Minibinder variants against a YCII-related domain

The target is a YCII-related domain-containing protein from Bacillota.

Target sequence: MFLITITIKSDQVPKDQAEELLAKHRAWFKSEFDAGNFKIVGPLKDRGMAGIVIAKADSRQELDAMIAKDAYYPNLATYDVAEFKANLVADDIEGD

Starting binder: SNLSKEEMKLILRVMLKTGEYSDEFRALYYKYMPEDTPENLDALFAQPEVQEALEEAADYYFFQ

Predicted structure:
């Protein structure tokens, strides 16, 4: 399992491409979620323009390939990756 | 409060381009932005209701 913390570099997003890049970024989350690769996606409520992904991948290399599909990759966002073991997982995990 | 001025500008641009905002936000925008000037934009961003709407929009747009 992987924890990805994504921070969008808002001051570097080209103004004339902002809506197009956002649409592609949202489509990327949707695609990886529907494929079963992203299990949890959501904003960090105590920081602006940052969020997390809980991802399932067979290797770090496979995960890096998923990240590389994001329209903000490589320079319009930062991607902090930590591998972890899901030792305890509740049956009824829900967001907000 | 959780957003810088540059972040608020980005989110506002996306909201205006997509048209995805509430009637309440639209009313606040027109109240403070009769003209697109830096002074009017600063006044808009100073409103707590606007800051809250931009934070909710950021969460909605960028992380789902």
């Amino acid at each position: 399992m992987f924890l990805i913390t994504i921070t969008i570099k808002s001051d570097q997003v080209p103004k004339d491409q902002a809506e197009e890049l956002l649409a592609k970024h949202r489509a990327w989350f949707k695609s990886e979620f529907d494929a079963g690769n992203f299990k949890i996606v959501g904003p960090l409520k105590d920081r602006g323009m940052a969020g997390i992904v809980i991802a399932k991948a067979d290797s770090r290399q496979e995960l890096d390939a998923m990240i590389a599909k994001d329209a903000y990759y490589p320079n319009l966002a930062t991607y902090d990756v930590a591998e972890f073991k899901a030792n305890l997982v509740a049956d009824d995990i829900e967001g907000d | 409060s959780n957003l810088s001025k540059e972040e608020m500008k980005l989110i506002l641009r996306v909201m205006l381009k997509t048209g995805e905002y509430s009637d309440e936000f639209r009313a606040l925008y027109y109240k403070y932005m009769p003209e697109d000037t830096p002074e009017n934009l600063d006044a808009l961003f100073a409103q707590p209701e606007v800051q809250e709407a931009l934070e909710e929009a950021a969460d909605y747009y960028f992380f789902q």

Every structure and binding outcome here comes from computation, not from experiment.

1. F63M changes the binder's C-terminal loop, where F63 sits in a pocket formed by target I6, I8, F29, G42, P43, M49, A50 and G51. Under this variant, interaction with the target is predicted to be disfavoured. The model finds no reliable placement for the binder, so new contacts cannot be read. A flexible methionine may be a poor substitute for a flat aromatic ring against this nonpolar surface. The starting binder remains the working design.

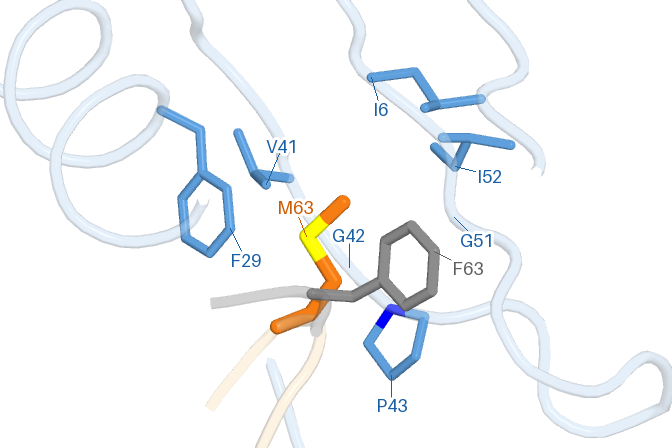
F63M near target I6, F29, G42 and P43, with the old side chain gray, the new one orange and target residues blue. Each close-up shows one of several predicted models, with close polar atoms joined by dashes; the text follows the consensus of the predictions, so the two can differ.

2. E7D shortens an acidic side chain in binder helix 1 that rests against target S10 and M49. Here the mutation raises predicted binding sharply. D7 keeps the M49 contact and hydrogen-bonds to S10, while binder N2 and L3 gain contacts with target R47 and G48, respectively. The shorter chain probably holds its carboxylate at a better distance from the serine. E7D enters the working design.

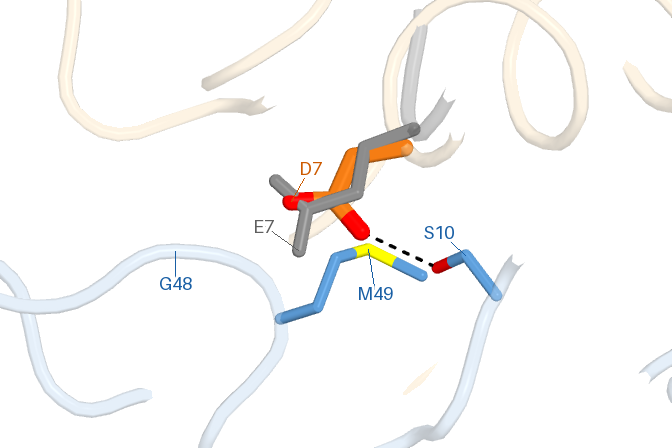
E7D with target S10, G48 and M49.

3. E6P/R13V alters two helix 1 residues: binder E6 touches target D11, and binder R13 lies against the similarly charged target K15. With both in place, the binder is expected to bind better. P6 contacts target S10 as well as D11, and both the new valine and binder L10 touch K15. Relief of charge repulsion may help, as may a proline near the helix start, but their effects cannot be separated. Both are carried forward.

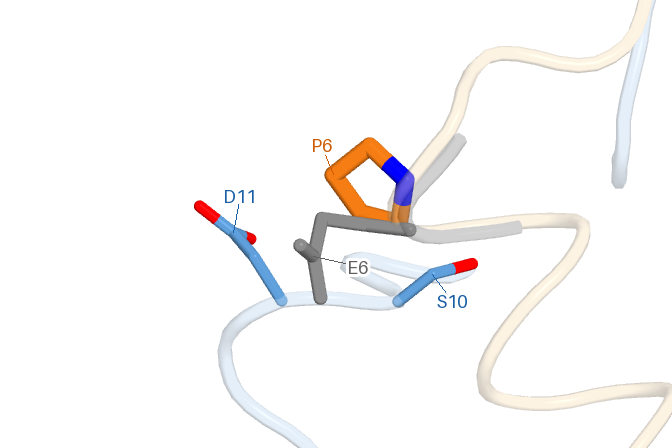
E6P with target S10 and D11.

4. L3K puts a charge in the binder's N-terminal loop, where L3 leans on target M49. Interaction is predicted to be strongly disfavoured. K3 finds no stable partner, and contacts with target R47, S10 and R26 are lost from binder N2, P6 and Y60, respectively, although binder D7 adds a backbone hydrogen bond to S10. Lysine likely cannot replace the nonpolar cover that leucine gives the methionine. L3 stays.

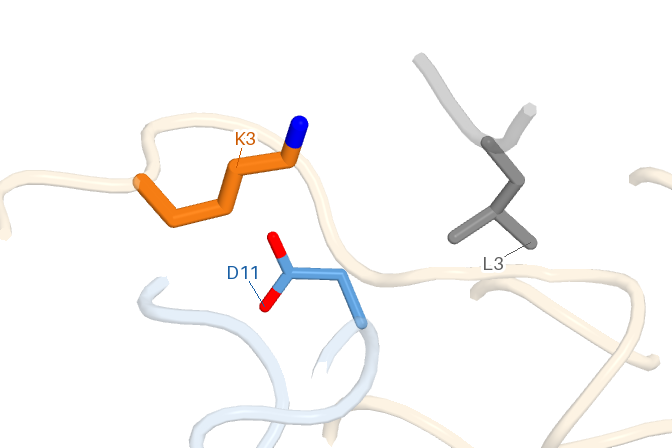
L3K with target D11, the old binder superimposed on the new pose.

5. A58I enlarges a residue in binder helix 4 that only grazes target M49. Here the mutation lowers computed binding. I58 makes fuller contact with M49, but the backbone of binder Y61 loses its hydrogen bond to target R26. The added bulk may nudge the end of the helix out of position. The working design keeps A58.

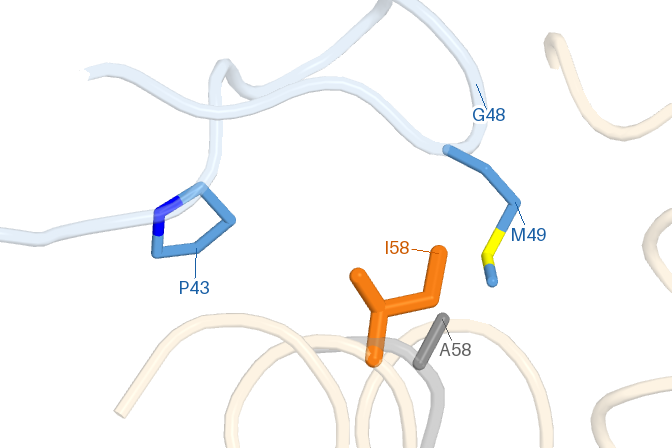
A58I with target P43, G48 and M49.

6. I11M replaces a branched side chain in binder helix 1 that sits against target M49. With this mutation, the binder is expected to bind much worse. M11 reaches target L22 as well as M49, and helix 1 gains contacts with target A18 and E19. However, binder F62 loses its L22 contact and its backbone hydrogen bond to target H25, suggesting that the longer chain crowds it. I11 is retained.

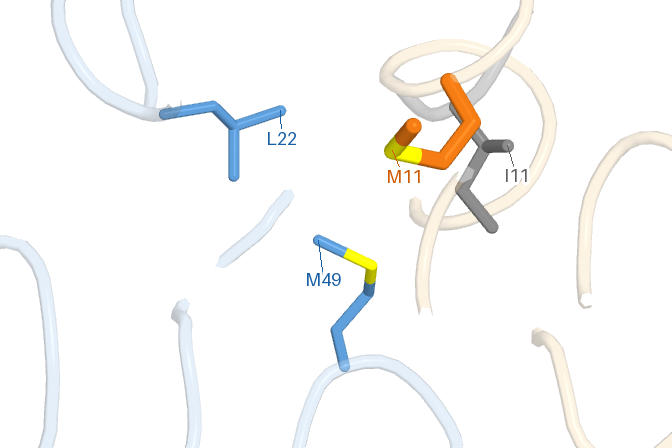
I11M with target L22 and M49.

7. D7T removes the binder carboxylate that hydrogen-bonds to target S10 beside target M49. Under this variant, modelled interaction is strongly disfavoured. T7 still touches both residues, but the hydrogen bond is gone, as are the links from binder N2 to target R47, binder P6 to S10 and binder Y60 to target R26. Like glutamate, threonine appears to lack the geometry that aspartate offers the serine. D7 stays.

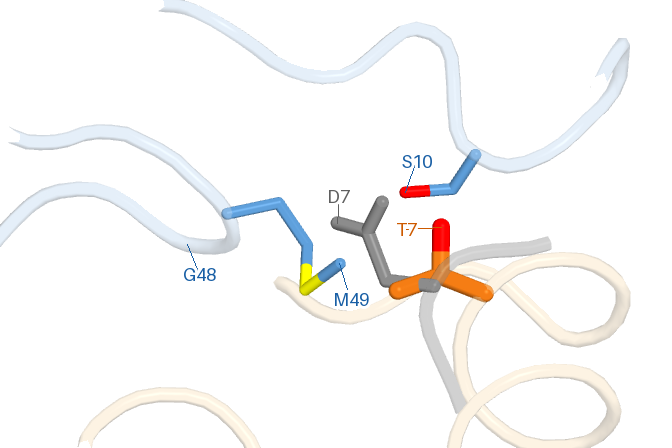
D7T with target S10, G48 and M49.

8. L3I/I11Q changes a loop residue and a helix 1 residue of the binder, both in contact with target M49. Here the pair lowers predicted binding greatly. No dependable pose emerges, so contacts cannot explain the result. A polar amide at position 11 may suit the methionine poorly, but the altered branching at position 3 could also contribute. Neither mutation is kept.

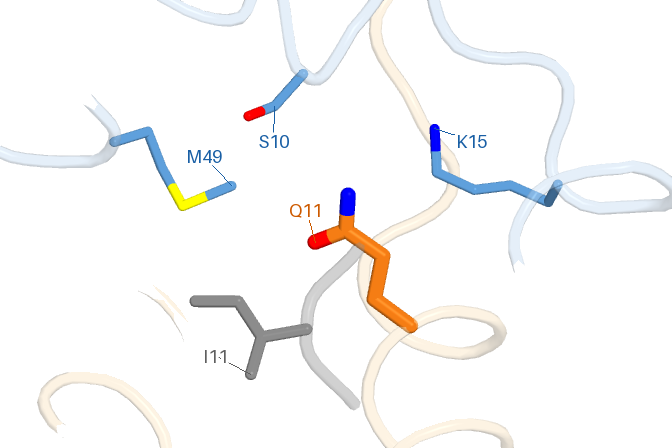
I11Q with target S10, K15 and M49, the variant superimposed on the earlier design's pose.

9. L10Y places an aromatic ring in binder helix 1, where L10 touches target S10, V13 and K15. With tyrosine in place, the binder is expected to bind much worse. Y10 leaves K15, reaches target I8, A18, M49 and Y72, and hydrogen-bonds to Y72 and the A18 backbone. These richer contacts do not explain the outcome, though fitting a large ring and its hydroxyl here may carry a cost. L10 remains.

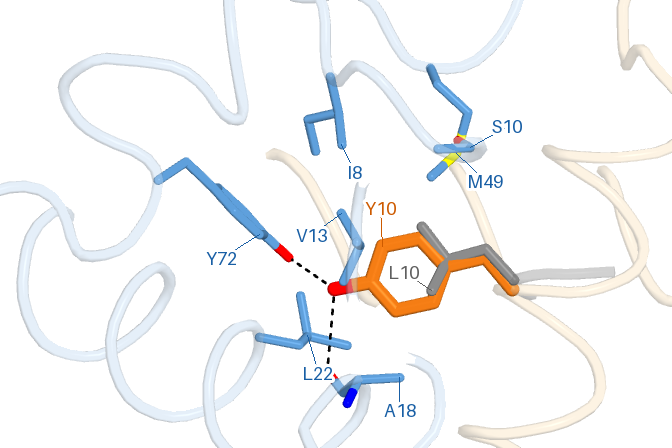
L10Y with target I8, S10, V13, A18, M49 and Y72.

10. K9E reverses the charge of a binder helix 1 residue that has no persistent contact with the target. Under this variant, interaction is predicted to be favoured. E9 only brushes target K15, so packing accounts for little. A likelier reason is electrostatic, since an acid near that lysine offers attraction in place of repulsion. K9E joins the working design.

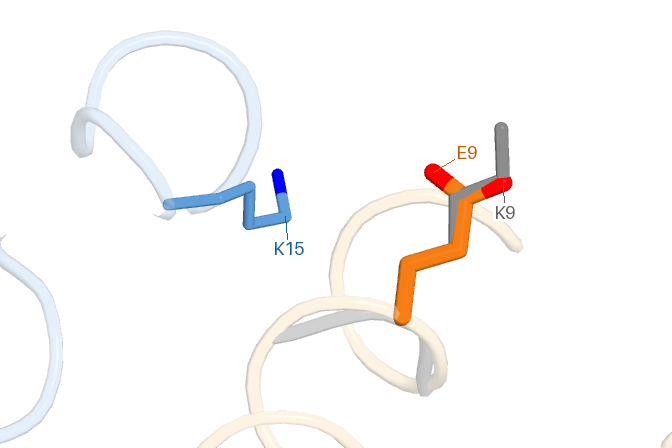
K9E with target K15.

11. D59F replaces an acid in binder helix 4 that touches target P43 and forms a salt bridge with target K45. Here computed binding holds about steady. F59 lies against both residues without the salt bridge. Nonpolar contact with the proline ring and the lysine's carbon chain may offset the lost charge pair. The working design keeps D59.

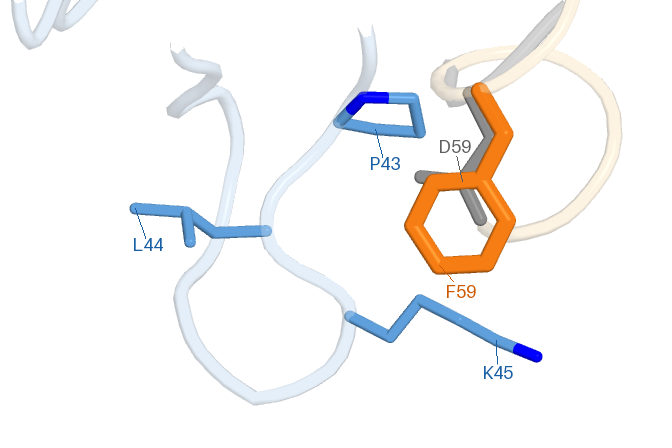
D59F with target P43, L44 and K45.

12. E9M/F63Q changes binder E9, which grazes target K15, and binder F63, which fills the pocket around target I6, F29 and P43. With both mutations, the binder is expected to bind much worse. M9 still grazes K15, while Q63 keeps only faint contact with F29 and P43. Binder F62 gains target I8 but loses target Y72 and the hydrogen bond to target H25. Loss of the ring is the likelier cause, although the lost acid may share responsibility. Neither is kept.

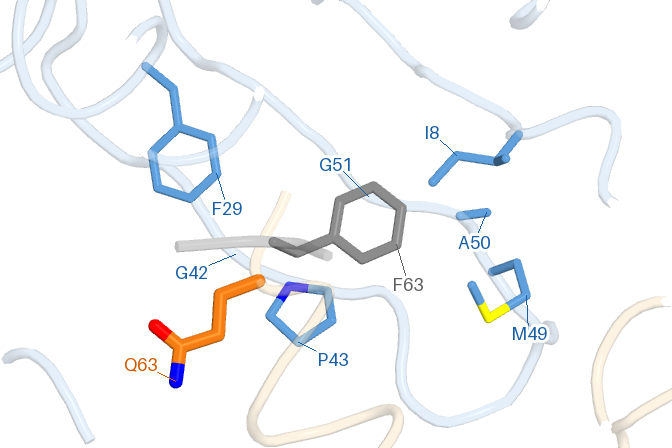
F63Q with target I8, F29, P43 and M49.

13. F63Y adds a hydroxyl to the binder ring in that same nonpolar pocket. Predicted interaction is essentially unaffected. Y63 moves out to lie against target R26, F29 and K30. Binder Y61 trades its backbone hydrogen bond from target R26 to H25 and gains target M49, while binder L3 loses M49. The hydroxyl probably suits the pocket poorly, but the ring's alternative seat beside F29 seems to compensate. F63 stays.

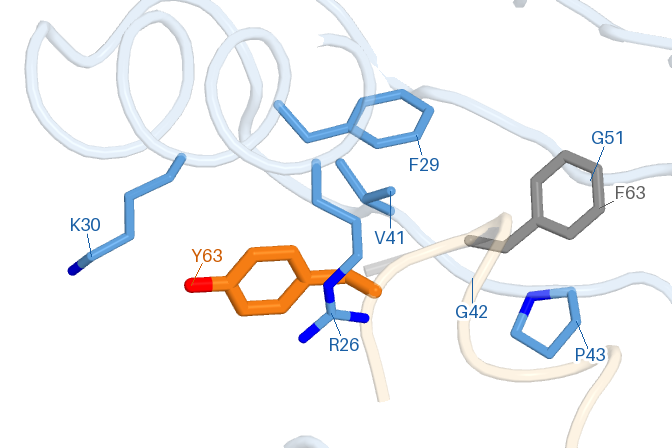
F63Y with target R26, F29, K30 and P43.

14. E9Y/F62T replaces binder E9, at the edge of target K15, and binder F62 in helix 4, which contacts target L22, M49 and Y72. Here the pair lowers modelled binding sharply. Y9 rests on K15. T62 preserves the backbone hydrogen bond to target H25 and touches target I8 and M49, but no longer reaches L22 or Y72. Threonine may be too small to span this patch, though the change at position 9 prevents a firm attribution. The working design is unchanged.

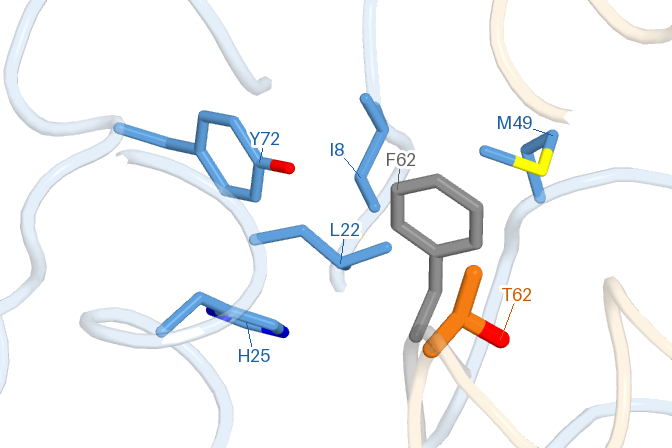
F62T with target I8, L22, H25, M49 and Y72.

15. I11F puts a ring where the binder's helix 1 isoleucine meets target M49. With it in place, the binder is expected to bind much worse. F11 still touches M49, and binder N2 gains contacts with target K45 and D46. However, binder L3 loses M49, binder F63 loses target I6, and binder Y60 loses its hydrogen bond to target R26. As with methionine, a longer side chain seems to displace its neighbours. I11 stays.

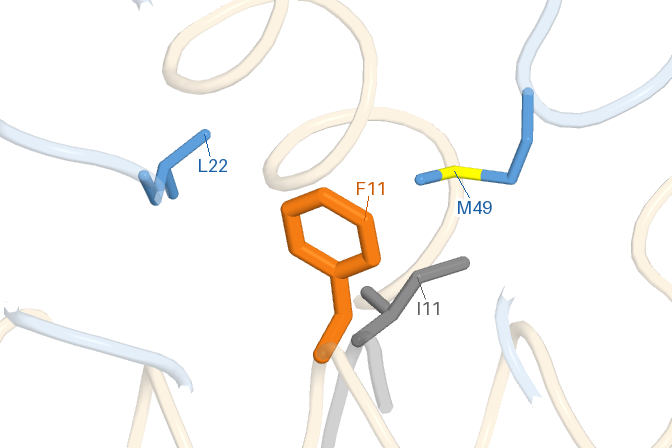
I11F with target L22 and M49.

16. L3W/I11A enlarges one binder side chain on target M49 and shrinks another. Under this variant, interaction is predicted to be strongly disfavoured. W3 lies on target G48 and M49 and hydrogen-bonds to the backbone of target R47, while A11 scarcely reaches M49. Binder F62 loses target L22 and H25, and binder Y61 loses its bond to target R26. Either mutation could be upsetting the fit around the methionine, and neither is carried forward.

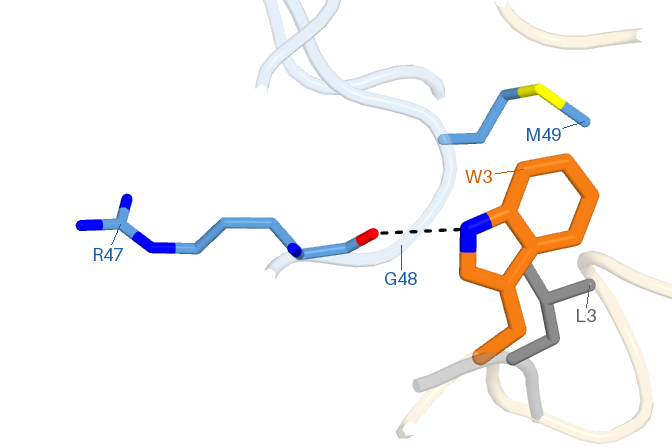
L3W with target R47, G48 and M49.

17. P6D/Y30E changes binder P6, which touches target S10 and D11, and binder Y30, a helix 2 residue with no lasting target contact. Here predicted binding stays about level. D6 keeps both contacts despite the like charge on D11, and E30 remains unengaged. Position 6 appears tolerant, unless the two mutations offset each other. The working design keeps P6 and Y30.

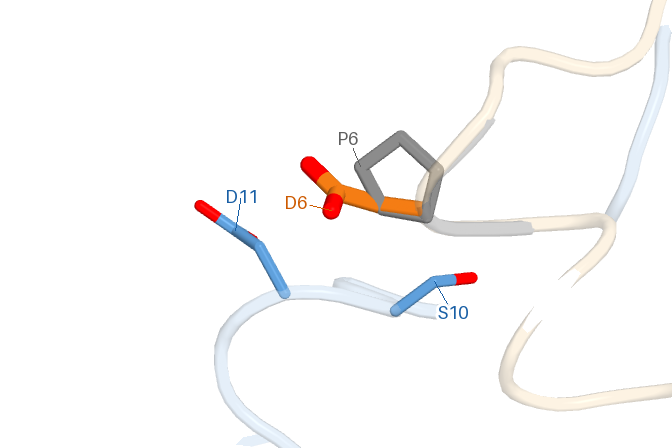
P6D with target S10 and D11.

18. K17N shortens and neutralises a residue in binder helix 1 that lies against target E19. With asparagine in place, the binder is expected to bind about the same. N17 hardly reaches E19. The lysine makes no salt bridge there in the model, so its contact probably contributes little. K17 is retained.

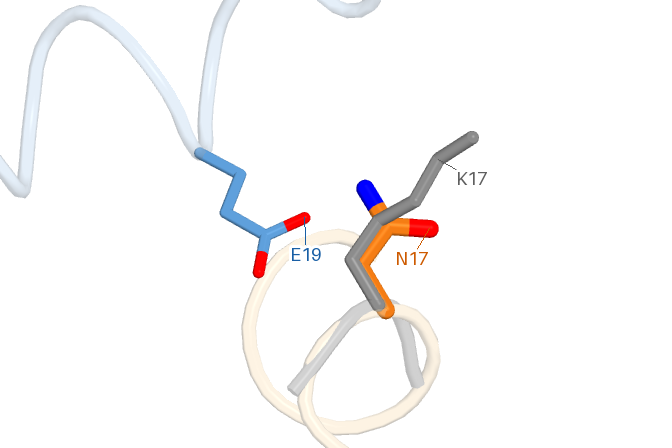
K17N with target E19.

The best design overall carries E6P/E7D/K9E/R13V. It is predicted to bind far better than the starting binder, and its interface is modelled with confidence.

Final binder: SNLSKPDMELILVVMLKTGEYSDEFRALYYKYMPEDTPENLDALFAQPEVQEALEEAADYYFFQ

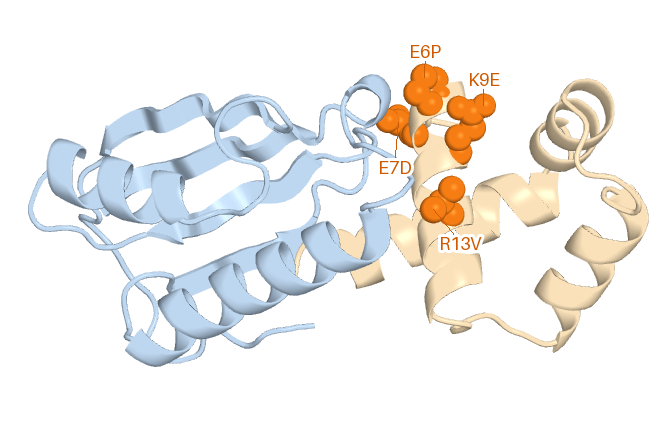
The final complex, with the target pale blue, the binder pale orange and the side chains that differ from the start as orange spheres.

The predictions favour a binder that surrounds target M49 with closely fitted nonpolar side chains, notably leucine at binder position 3 and isoleucine at 11, with a small alanine at 58. They also favour aromatic rings at the binder's C-terminus. F62 spans target L22, M49 and Y72, although it is only varied alongside another mutation. At position 63, phenylalanine fills the pocket by target I6, F29 and P43, and tyrosine does about as well in a different seat. The backbone of binder residues 60 to 62 adds hydrogen bonds to target H25 and R26, and several poorer variants lose part of this network.

Along binder helix 1, the predictions favour aspartate at 7 to hydrogen-bond with target S10, leucine at 10, and less positive charge near target K15. That means glutamate at 9 and, less certainly, valine at 13. Binder positions 6, 17, 30 and 59 appear to tolerate the substitutions tried. The changes to avoid are lysine at 3, glutamate or threonine at 7, longer or bulkier side chains at 10, 11 and 58, and loss of the ring at 63. Added contacts at one position can still come with weaker predicted binding, so the fit of the whole interface is the better guide.